The target is a FadR family transcriptional regulator from Verticiella.

Target sequence: MQDKSDRLKRASLADELASELRGRLLAGTYAPGERLPTGSELSASFGVSMSVVREALSRLKHEGLVRIVQGAGAFATDTFLSPAFRLDDDDDHLHRLIRVFELRQAVESEAARLAAIRRTDLQLESLRSALHVMARAVASEKDGTFADAHFHQLLAQATGNPLFIELYTFLAQHIDAAIETARMHSMLRGTWRDAHDEHVRIFEAIEAREPEAARKAIQAHIRNAAKRLGLPLLEATSEAS

Starting minibinder: DDDDDDDDDREERKKEIKEKMREQFEEMYNGLGGYSGFNLSREEADEYFEASLALLLKRIDADDDLIDAFLQ

In silico complex, binder last:
Amino acid sequence: MQDKSDRLKRASLADELASELRGRLLAGTYAPGERLPTGSELSASFGVSMSVVREALSRLKHEGLVRIVQGAGAFATDTFLSPAFRLDDDDDHLHRLIRVFELRQAVESEAARLAAIRRTDLQLESLRSALHVMARAVASEKDGTFADAHFHQLLAQATGNPLFIELYTFLAQHIDAAIETARMHSMLRGTWRDAHDEHVRIFEAIEAREPEAARKAIQAHIRNAAKRLGLPLLEATSEAS
Amino acid sequence: DDDDDDDDDREERKKEIKEKMREQFEEMYNGLGGYSGFNLSREEADEYFEASLALLLKRIDADDDLIDAFLQ
């Protein structure tokens, strides 16, 4: 008789605790890497059950505000995407990945367009250096995951808008987590030469300061990346010329 | 002497570029590389970064305007 009421009450308490801790984290009460109070201390301090504490910390972990290390506790992270941008779902990881790739198209295509306009000459040379290092890794048949992430981070920096860096990091973390959970890493083997070739085309558009070419090159890259993972990605509706 | 001061200034500016690039690398590695999906060890990531930095610094040595643009 009270089961549903008790469940709703606990969810409300977890929301309240998460909100309070989120406020403290965003205000800088804990330095990055600093350990939060233990679950027992939080339970005692806020007068809530350990199940409420675990739920609140789980929400903060999902938001990227804490990192939980089993046996060692919860630790403050850098705050990149705060509470206004959360993926609240029970979707399986494949559906989450499809949605993330759709968002990638919007965010990263505009990032490439802005980078072509705004990049400095030093930022261009940073991108060139990253490509040369990736080419060496490809020639040696090494895993290109970090080189790929590095190129995209440099691209986001070249927009001149640090929010693109935060958005890219959020998307990359969700992609990585979903690929790991779905055990899709093997689908990326042997694909890093194609990815590198795609990065070269993006770079050339940015070097030439051609914003629409850069946008189209990143869109093609993201479509190809989705295809390599077997994802159905909706075409843009644009038959507009 | 004046040559010594100019060399110190240039080396200090290059040091600032290295530190900013290292900071950006650490931020990315810690933000992304903490997930198990990145199969690159810290040692391999450092090798990647040092190679990229070395190529960048070589270009900066060839073009003083790049230093000025970076440091404002």
């Amino acid at each position: 008789m009270q089961d549903k009421s008790d469940r709703l009450k606990r969810a409300s308490l977890a929301d309240e605790l998460a909100s309070e801790l989120r406020g403290r984290l965003l205000a800088g009460t804990y330095a990055p890497g600093e350990r939060l109070p233990t679950g027992s201390e939080l339970s005692a301090s806020f007068g809530v059950s350990m199940s409420v504490v675990r739920e609140a910390l789980s929400r903060l972990k999902h938001e990227g505000l804490v990192r939980i290390v089993q046996g060692a506790g919860a630790f403050a992270t850098d705050t990149f995407l705060s509470p206004a941008f959360r993926l609240d779902d029970d979707d399986d990881h494949l559906h989450r990945l499809i949605r993330v790739f759709e968002l990638r198209q919007a965010v990263e295509s505009e990032a490439a367009r802005l980078a072509a306009i705004r990049r400095t000459d030093l930022q261009l040379e940073s991108l060139r250096s990253a490509l040369h290092v990736m080419a060496r890794a490809v020639a040696s048949e090494k895993d290109g995951t970090f080189a790929d992430a590095h190129f995209h981070q440099l691209l986001a920096q070249a927009t001149g808008n640090p929010l693109f860096i935060e958005l890219y990091t959020f998307l990359a973390q969700h992609i990585d987590a979903a690929i790991e959970t779905a055990r899709m890493h093997s689908m990326l083997r042997g694909t890093w030469r194609d990815a590198h070739d795609e990065h070269v085309r993006i770079f050339e558009a940015i070097e030439a300061r051609e914003p629409e070419a850069a946008r189209k090159a990143i869109q093609a890259h993201i479509r190809n990346a989705a295809k390599r993972l077997g994802l159905p990605l909706l075409e843009a509706t644009s038959e507009a010329s | 002497d004046d040559d010594d001061d100019d060399d110190d200034d240039r080396e200090e500016r290059k040091k600032e570029i290295k530190e900013k690039m290292r900071e950006q690398f650490e931020e990315m590695y810690n933000g992304l590389g903490g997930y198990s999906g990145f199969n690159l060890s810290r040692e391999e990531a450092d090798e990647y970064f040092e190679a990229s930095l070395a190529l960048l610094l070589k270009r900066i040595d060839a073009d003083d305007d790049l230093i000025d643009a970076f440091l404002q």

All structures and outcomes here were computed, not measured in an experiment.

The first variant changed the binder's tyrosine 29 to histidine and arginine 59 to glutamate. Tyr29, in helix 1, grazed the target's Phe146, while Arg59, in helix 2, formed a salt bridge with target Glu125. The pair was predicted to compromise binding, and no reliable bound arrangement emerged. Placing a negative charge beside Glu125 was a likely cause, though neither substitution was tested alone.

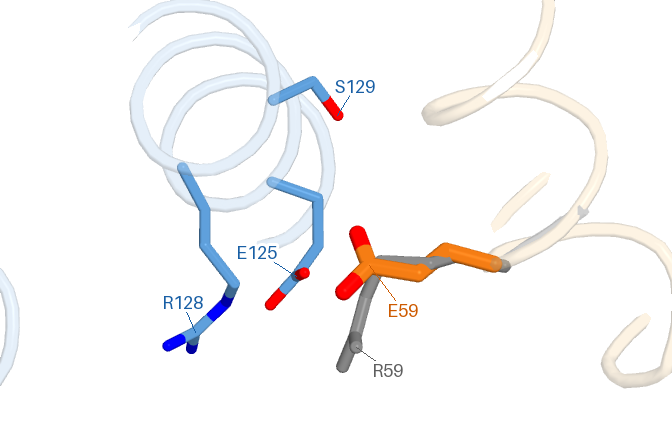
Arginine 59 (gray) to glutamate (orange), overlaid on the parent's pose near target Glu125 and Arg128 (blue). Each close-up shows one of several predicted models, with close polar atoms joined by dashes; the description keeps to bonds found in a majority of the models.

Next came asparagine 39 to phenylalanine and leucine 56 to lysine. Asn39, in the loop after helix 1, had no steady partner, and Leu56, in helix 2, rested on target Leu122 and Glu125. Predicted binding deteriorated, leaving the binder's placement uncertain. A charged lysine may have suited the hydrophobic Leu122 poorly.

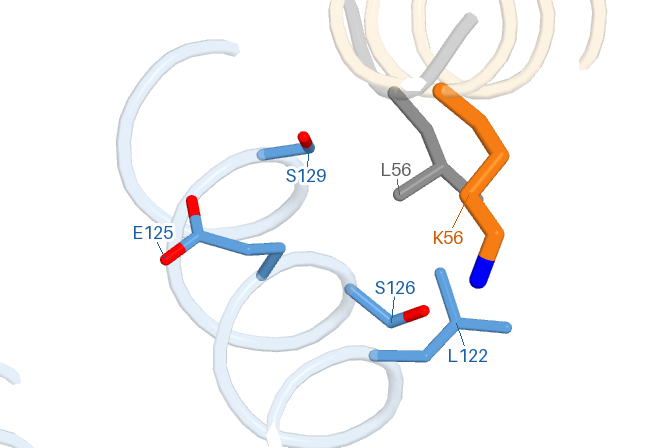
Leucine 56 to lysine, overlaid on the parent's pose near target Leu122 and Glu125.

Changing glutamine 24 to leucine altered a helix 1 residue that brushed target Gln157. This was expected to weaken the complex, and no clear binding mode remained. Leucine's side chain cannot form hydrogen bonds, which probably made it a poor neighbor for that glutamine.

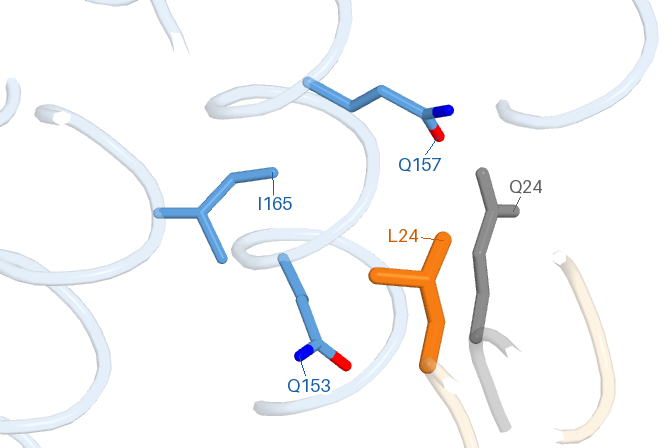
Glutamine 24 to leucine, beside target Gln153, Gln157 and Ile165.

Another variant combined phenylalanine 38 to methionine with arginine 59 to proline. The loop's Phe38 lay against target Thr145, Ala149 and Asp176, and Arg59 paired with target Glu125. With both in place, the binder was predicted to underperform the parent and could not be placed reliably. Proline cannot make the salt bridge and may also have distorted helix 2.

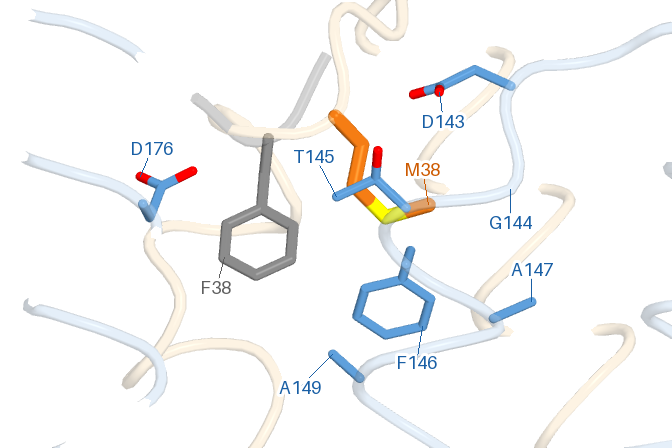
Phenylalanine 38 to methionine, overlaid on the parent's pose near target Thr145, Ala149 and Asp176.

Glutamate 27 to phenylalanine was paired with leucine 56 to tyrosine. Glu27, in helix 1, made no lasting contact, while Leu56 touched target Leu122 and Glu125. This variant was modelled as a weaker binder, with no settled position. Tyrosine may have been too bulky, though Phe27 could also have been responsible.

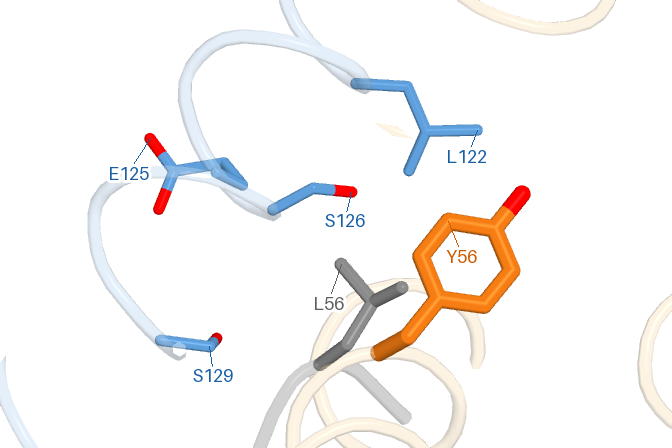
Leucine 56 to tyrosine, overlaid on the parent's pose near target Leu122 and Glu125.

Lysine 20 to arginine came with serine 52 to histidine. Lys20, in helix 1, had no steady contact, and Ser52, in helix 2, skimmed target Ser129, Ala130, Val133 and His150. The pair helped predicted binding and became the parent. The binder shifted, and His52 nestled against target Ser126, Ser129, Ala130 and His150, hydrogen bonding to Ser129. Arg20 found no partner, so the likelier explanation was that the polar ring filled space serine had left empty.

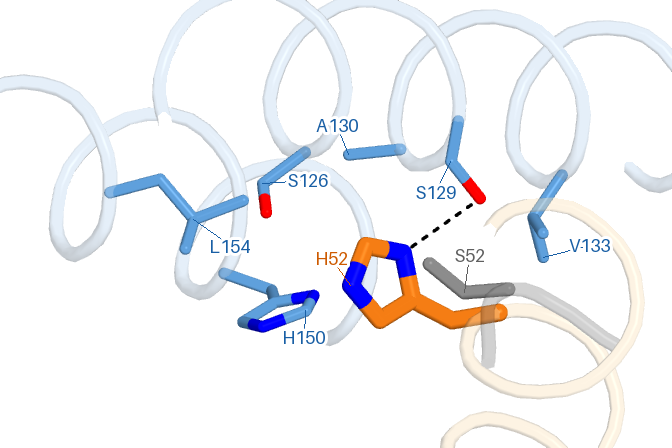
Serine 52 to histidine, among target Ser126, Ser129, Ala130 and His150.

The new parent then received tyrosine 29 to asparagine and histidine 52 to arginine. Tyr29 now leaned on target Phe146, and His52 bonded to target Ser129. The calculations suggested compromised binding and gave no dependable pose. Asparagine lacks tyrosine's aromatic surface, and arginine may have been too long for histidine's niche.

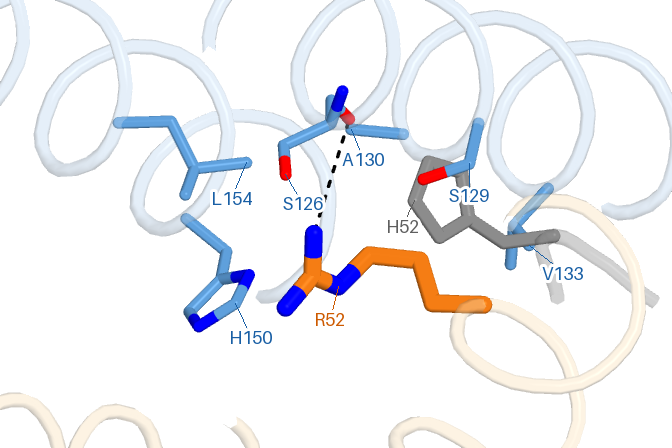
Histidine 52 to arginine, near target Ser126, Ser129 and His150.

Arginine 59 to leucine was tried alone. Besides pairing with target Glu125, Arg59 sat near the positive charge of target Arg128. Computed binding deteriorated, and the binder had no convincing placement. The salt bridge apparently mattered more than any relief from repulsion.

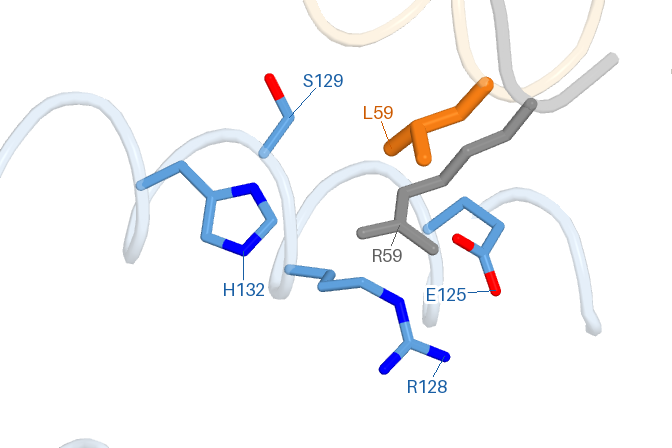
Arginine 59 to leucine, beside target Glu125 and Arg128.

The next substitutions were asparagine 39 to histidine and alanine 45 to proline. Asn39 still lacked a partner, while Ala45, in helix 2, touched target Phe146. Together they were expected to weaken the complex. In a shifted pose, His39 hydrogen bonded to target Glu180 and Pro45 still touched Phe146. These contacts did not explain the loss, but proline may have strained the helix.

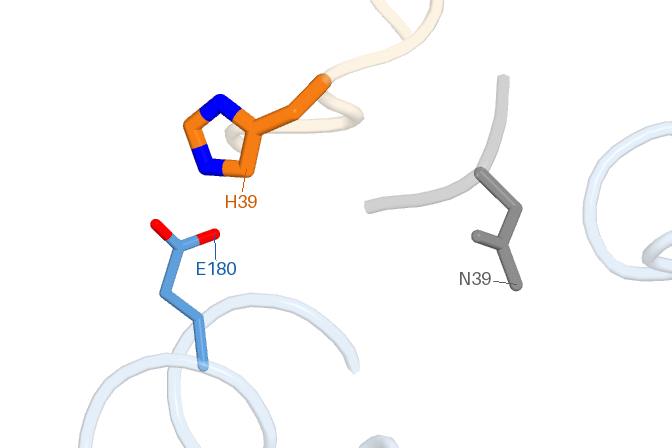
Asparagine 39 to histidine near target Glu180, with the parent overlaid on the variant's pose.

Asparagine 39 to glycine accompanied histidine 52 to serine, altering the unengaged loop residue and the ring lodged by target Ser129 and His150. This binder was predicted to underperform the parent, and its position was unresolved. Losing histidine's contacts probably hurt, and glycine may have loosened the loop.

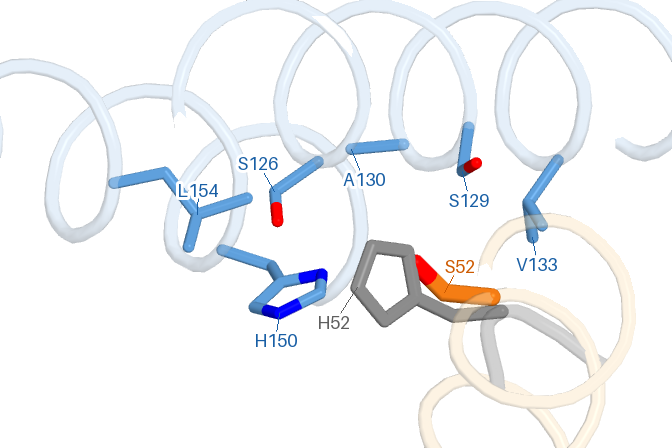
Histidine 52 to serine, near target Ser126, Ser129 and His150.

Glutamine 24 to serine and leucine 56 to valine shortened two side chains. Gln24 grazed target Gln157, and Leu56 lay on target Glu125. The variant was a stronger binder in the predictions, and both substitutions were carried forward. Ser24 hydrogen bonded to Gln157, while Val56 kept the Glu125 contact. As the binder moved, its Leu55 reached target Ser129 and its Phe70 reached Glu125, although its Ile60 and Leu66 lost contacts. The new hydrogen bonding plausibly helped, but neither substitution was isolated.

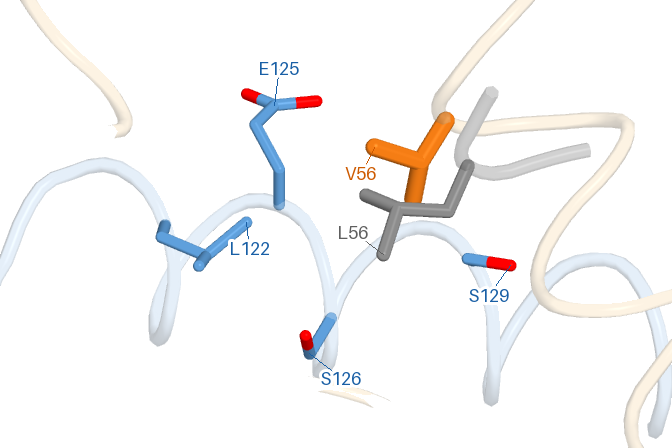
Leucine 56 to valine, beside target Leu122 and Glu125.

Serine 36 to proline changed a loop residue that shared a backbone hydrogen bond with target Asp176. It hindered predicted binding. Pro36 had no steady contact, and the binder shifted, regaining contacts through Ile60 and Leu66 but losing some through Phe70. Proline's rigid backbone, which lacks an amide hydrogen, probably could not support the bond.

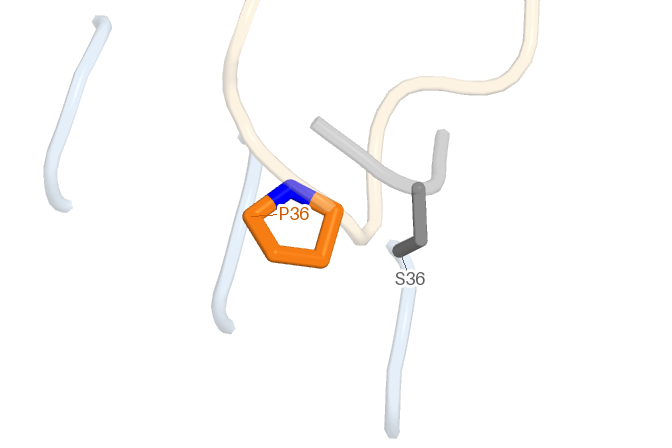
Serine 36 to proline, with the parent overlaid on the variant's pose.

Leucine 40 to alanine was combined with alanine 51 to arginine. The loop's Leu40 rested on target Phe146, and Ala51, in helix 2, brushed target Val133 and Arg136. In the modelling, the pair appeared to compromise binding. The pose changed, with Ala40 still touching Phe146 and Arg51 pressing against Val133 and Arg136. Repulsion between the arginines, thinner cover for Phe146, or both could account for the decline.

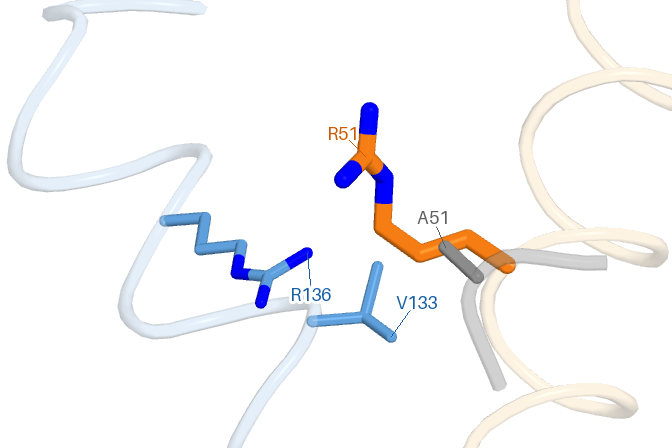
Alanine 51 to arginine, beside target Val133 and Arg136.

Glutamate 27 to glycine removed a side chain that by now lightly touched target Gln157 and Ile165. Predicted binding deteriorated. Gly27 made no stable contact, and the binder's Phe70 lost touch with target Glu125. Glycine's flexibility may also have destabilized helix 1.

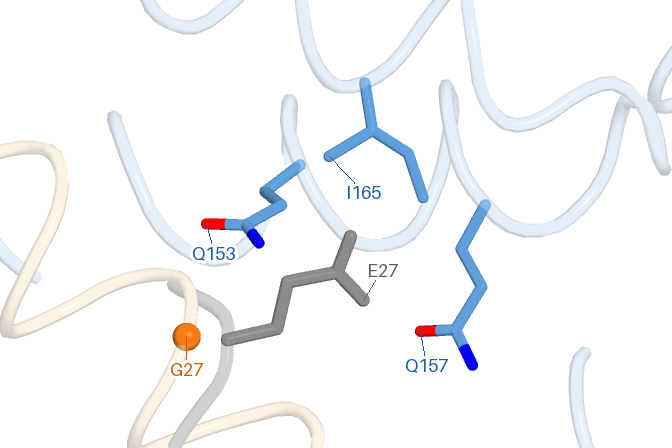
Glutamate 27 to glycine, near target Gln157 and Ile165.

Methionine 28 to isoleucine altered a helix 1 residue lying against target Phe146, His150 and Gln153. It was expected to strengthen the complex, and the variant became the parent. Ile28 left Phe146, kept His150 and Gln153, and added target Leu154 and Gln157. Nearby, the binder's Glu27 gained a hydrogen bond to Gln157 and its Leu32 met target Ala149 and Gln153, though its Leu55 lost target His132. The branched side chain seemed to seat the helix more snugly.

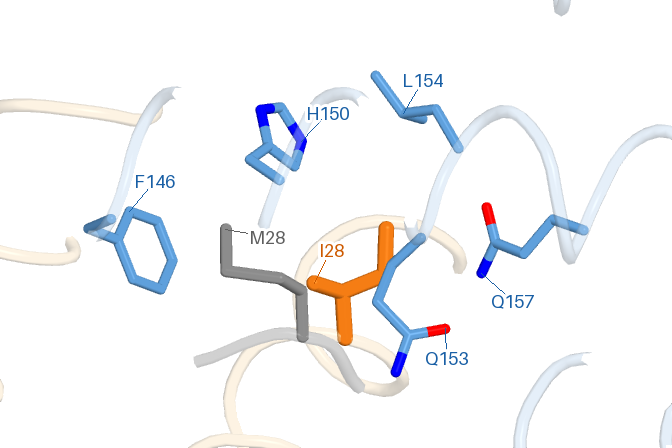
Methionine 28 to isoleucine, among target Phe146, His150, Gln153, Leu154 and Gln157.

Phenylalanine 38 to arginine came with tyrosine 48 to phenylalanine. Phe38 touched target Thr145, while Tyr48, in helix 2, lay against target Val133, Phe146, Ala147 and His150 and hydrogen bonded to that histidine. The pair greatly hindered predicted binding. In a shifted pose, Arg38 met target Glu180 instead, Phe48 kept its neighbors but lost the hydrogen bond, and the binder's His52 left His150. Either the missing hydroxyl or the loop's lost aromatic ring could have been responsible.

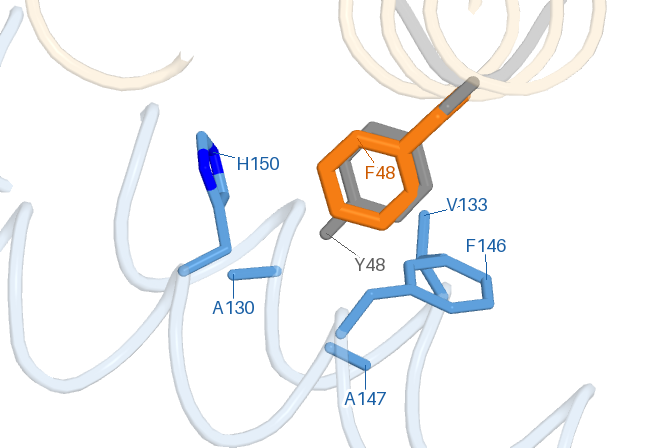
Tyrosine 48 to phenylalanine, among target Val133, Phe146, Ala147 and His150.

The best design carried lysine 20 to arginine, glutamine 24 to serine, methionine 28 to isoleucine, serine 52 to histidine and leucine 56 to valine. It was predicted to bind far better than the starting design, with a confidently modelled interface.

Final sequence: DDDDDDDDDREERKKEIKERMRESFEEIYNGLGGYSGFNLSREEADEYFEAHLALVLKRIDADDDLIDAFLQ

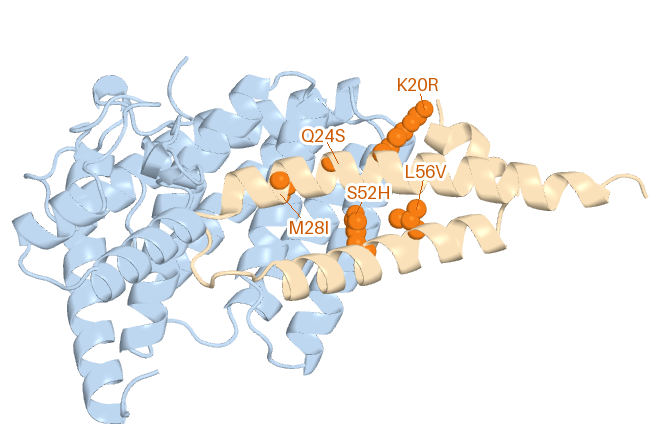
The final complex, with the target pale blue, the binder pale orange and the substituted side chains as orange spheres.

Against this target, the predictions favored hydrophobic cover for the helix running from its Phe146 to Leu154, supplied by the binder's Phe25, Tyr29, Ile28, Leu32, Leu40 and Tyr48, with Phe38 alongside. Ile28 was the only gain traced to a single substitution. They also favored well-matched polar groups on the binder: Ser24 and Glu27 for target Gln157, the Tyr48 hydroxyl for target His150, His52 for target Ser129, and a positive Arg59 for target Glu125. A compact hydrophobic residue suited binder position 56.

The clearest things to avoid in the binder were leucine at 24 or 59, glycine at 27 and proline at 36. Paired substitutions argued more tentatively against proline in helix 2, lysine or tyrosine at 56, a positive charge facing target Arg136, and giving up the aromatic rings at 29 and 38.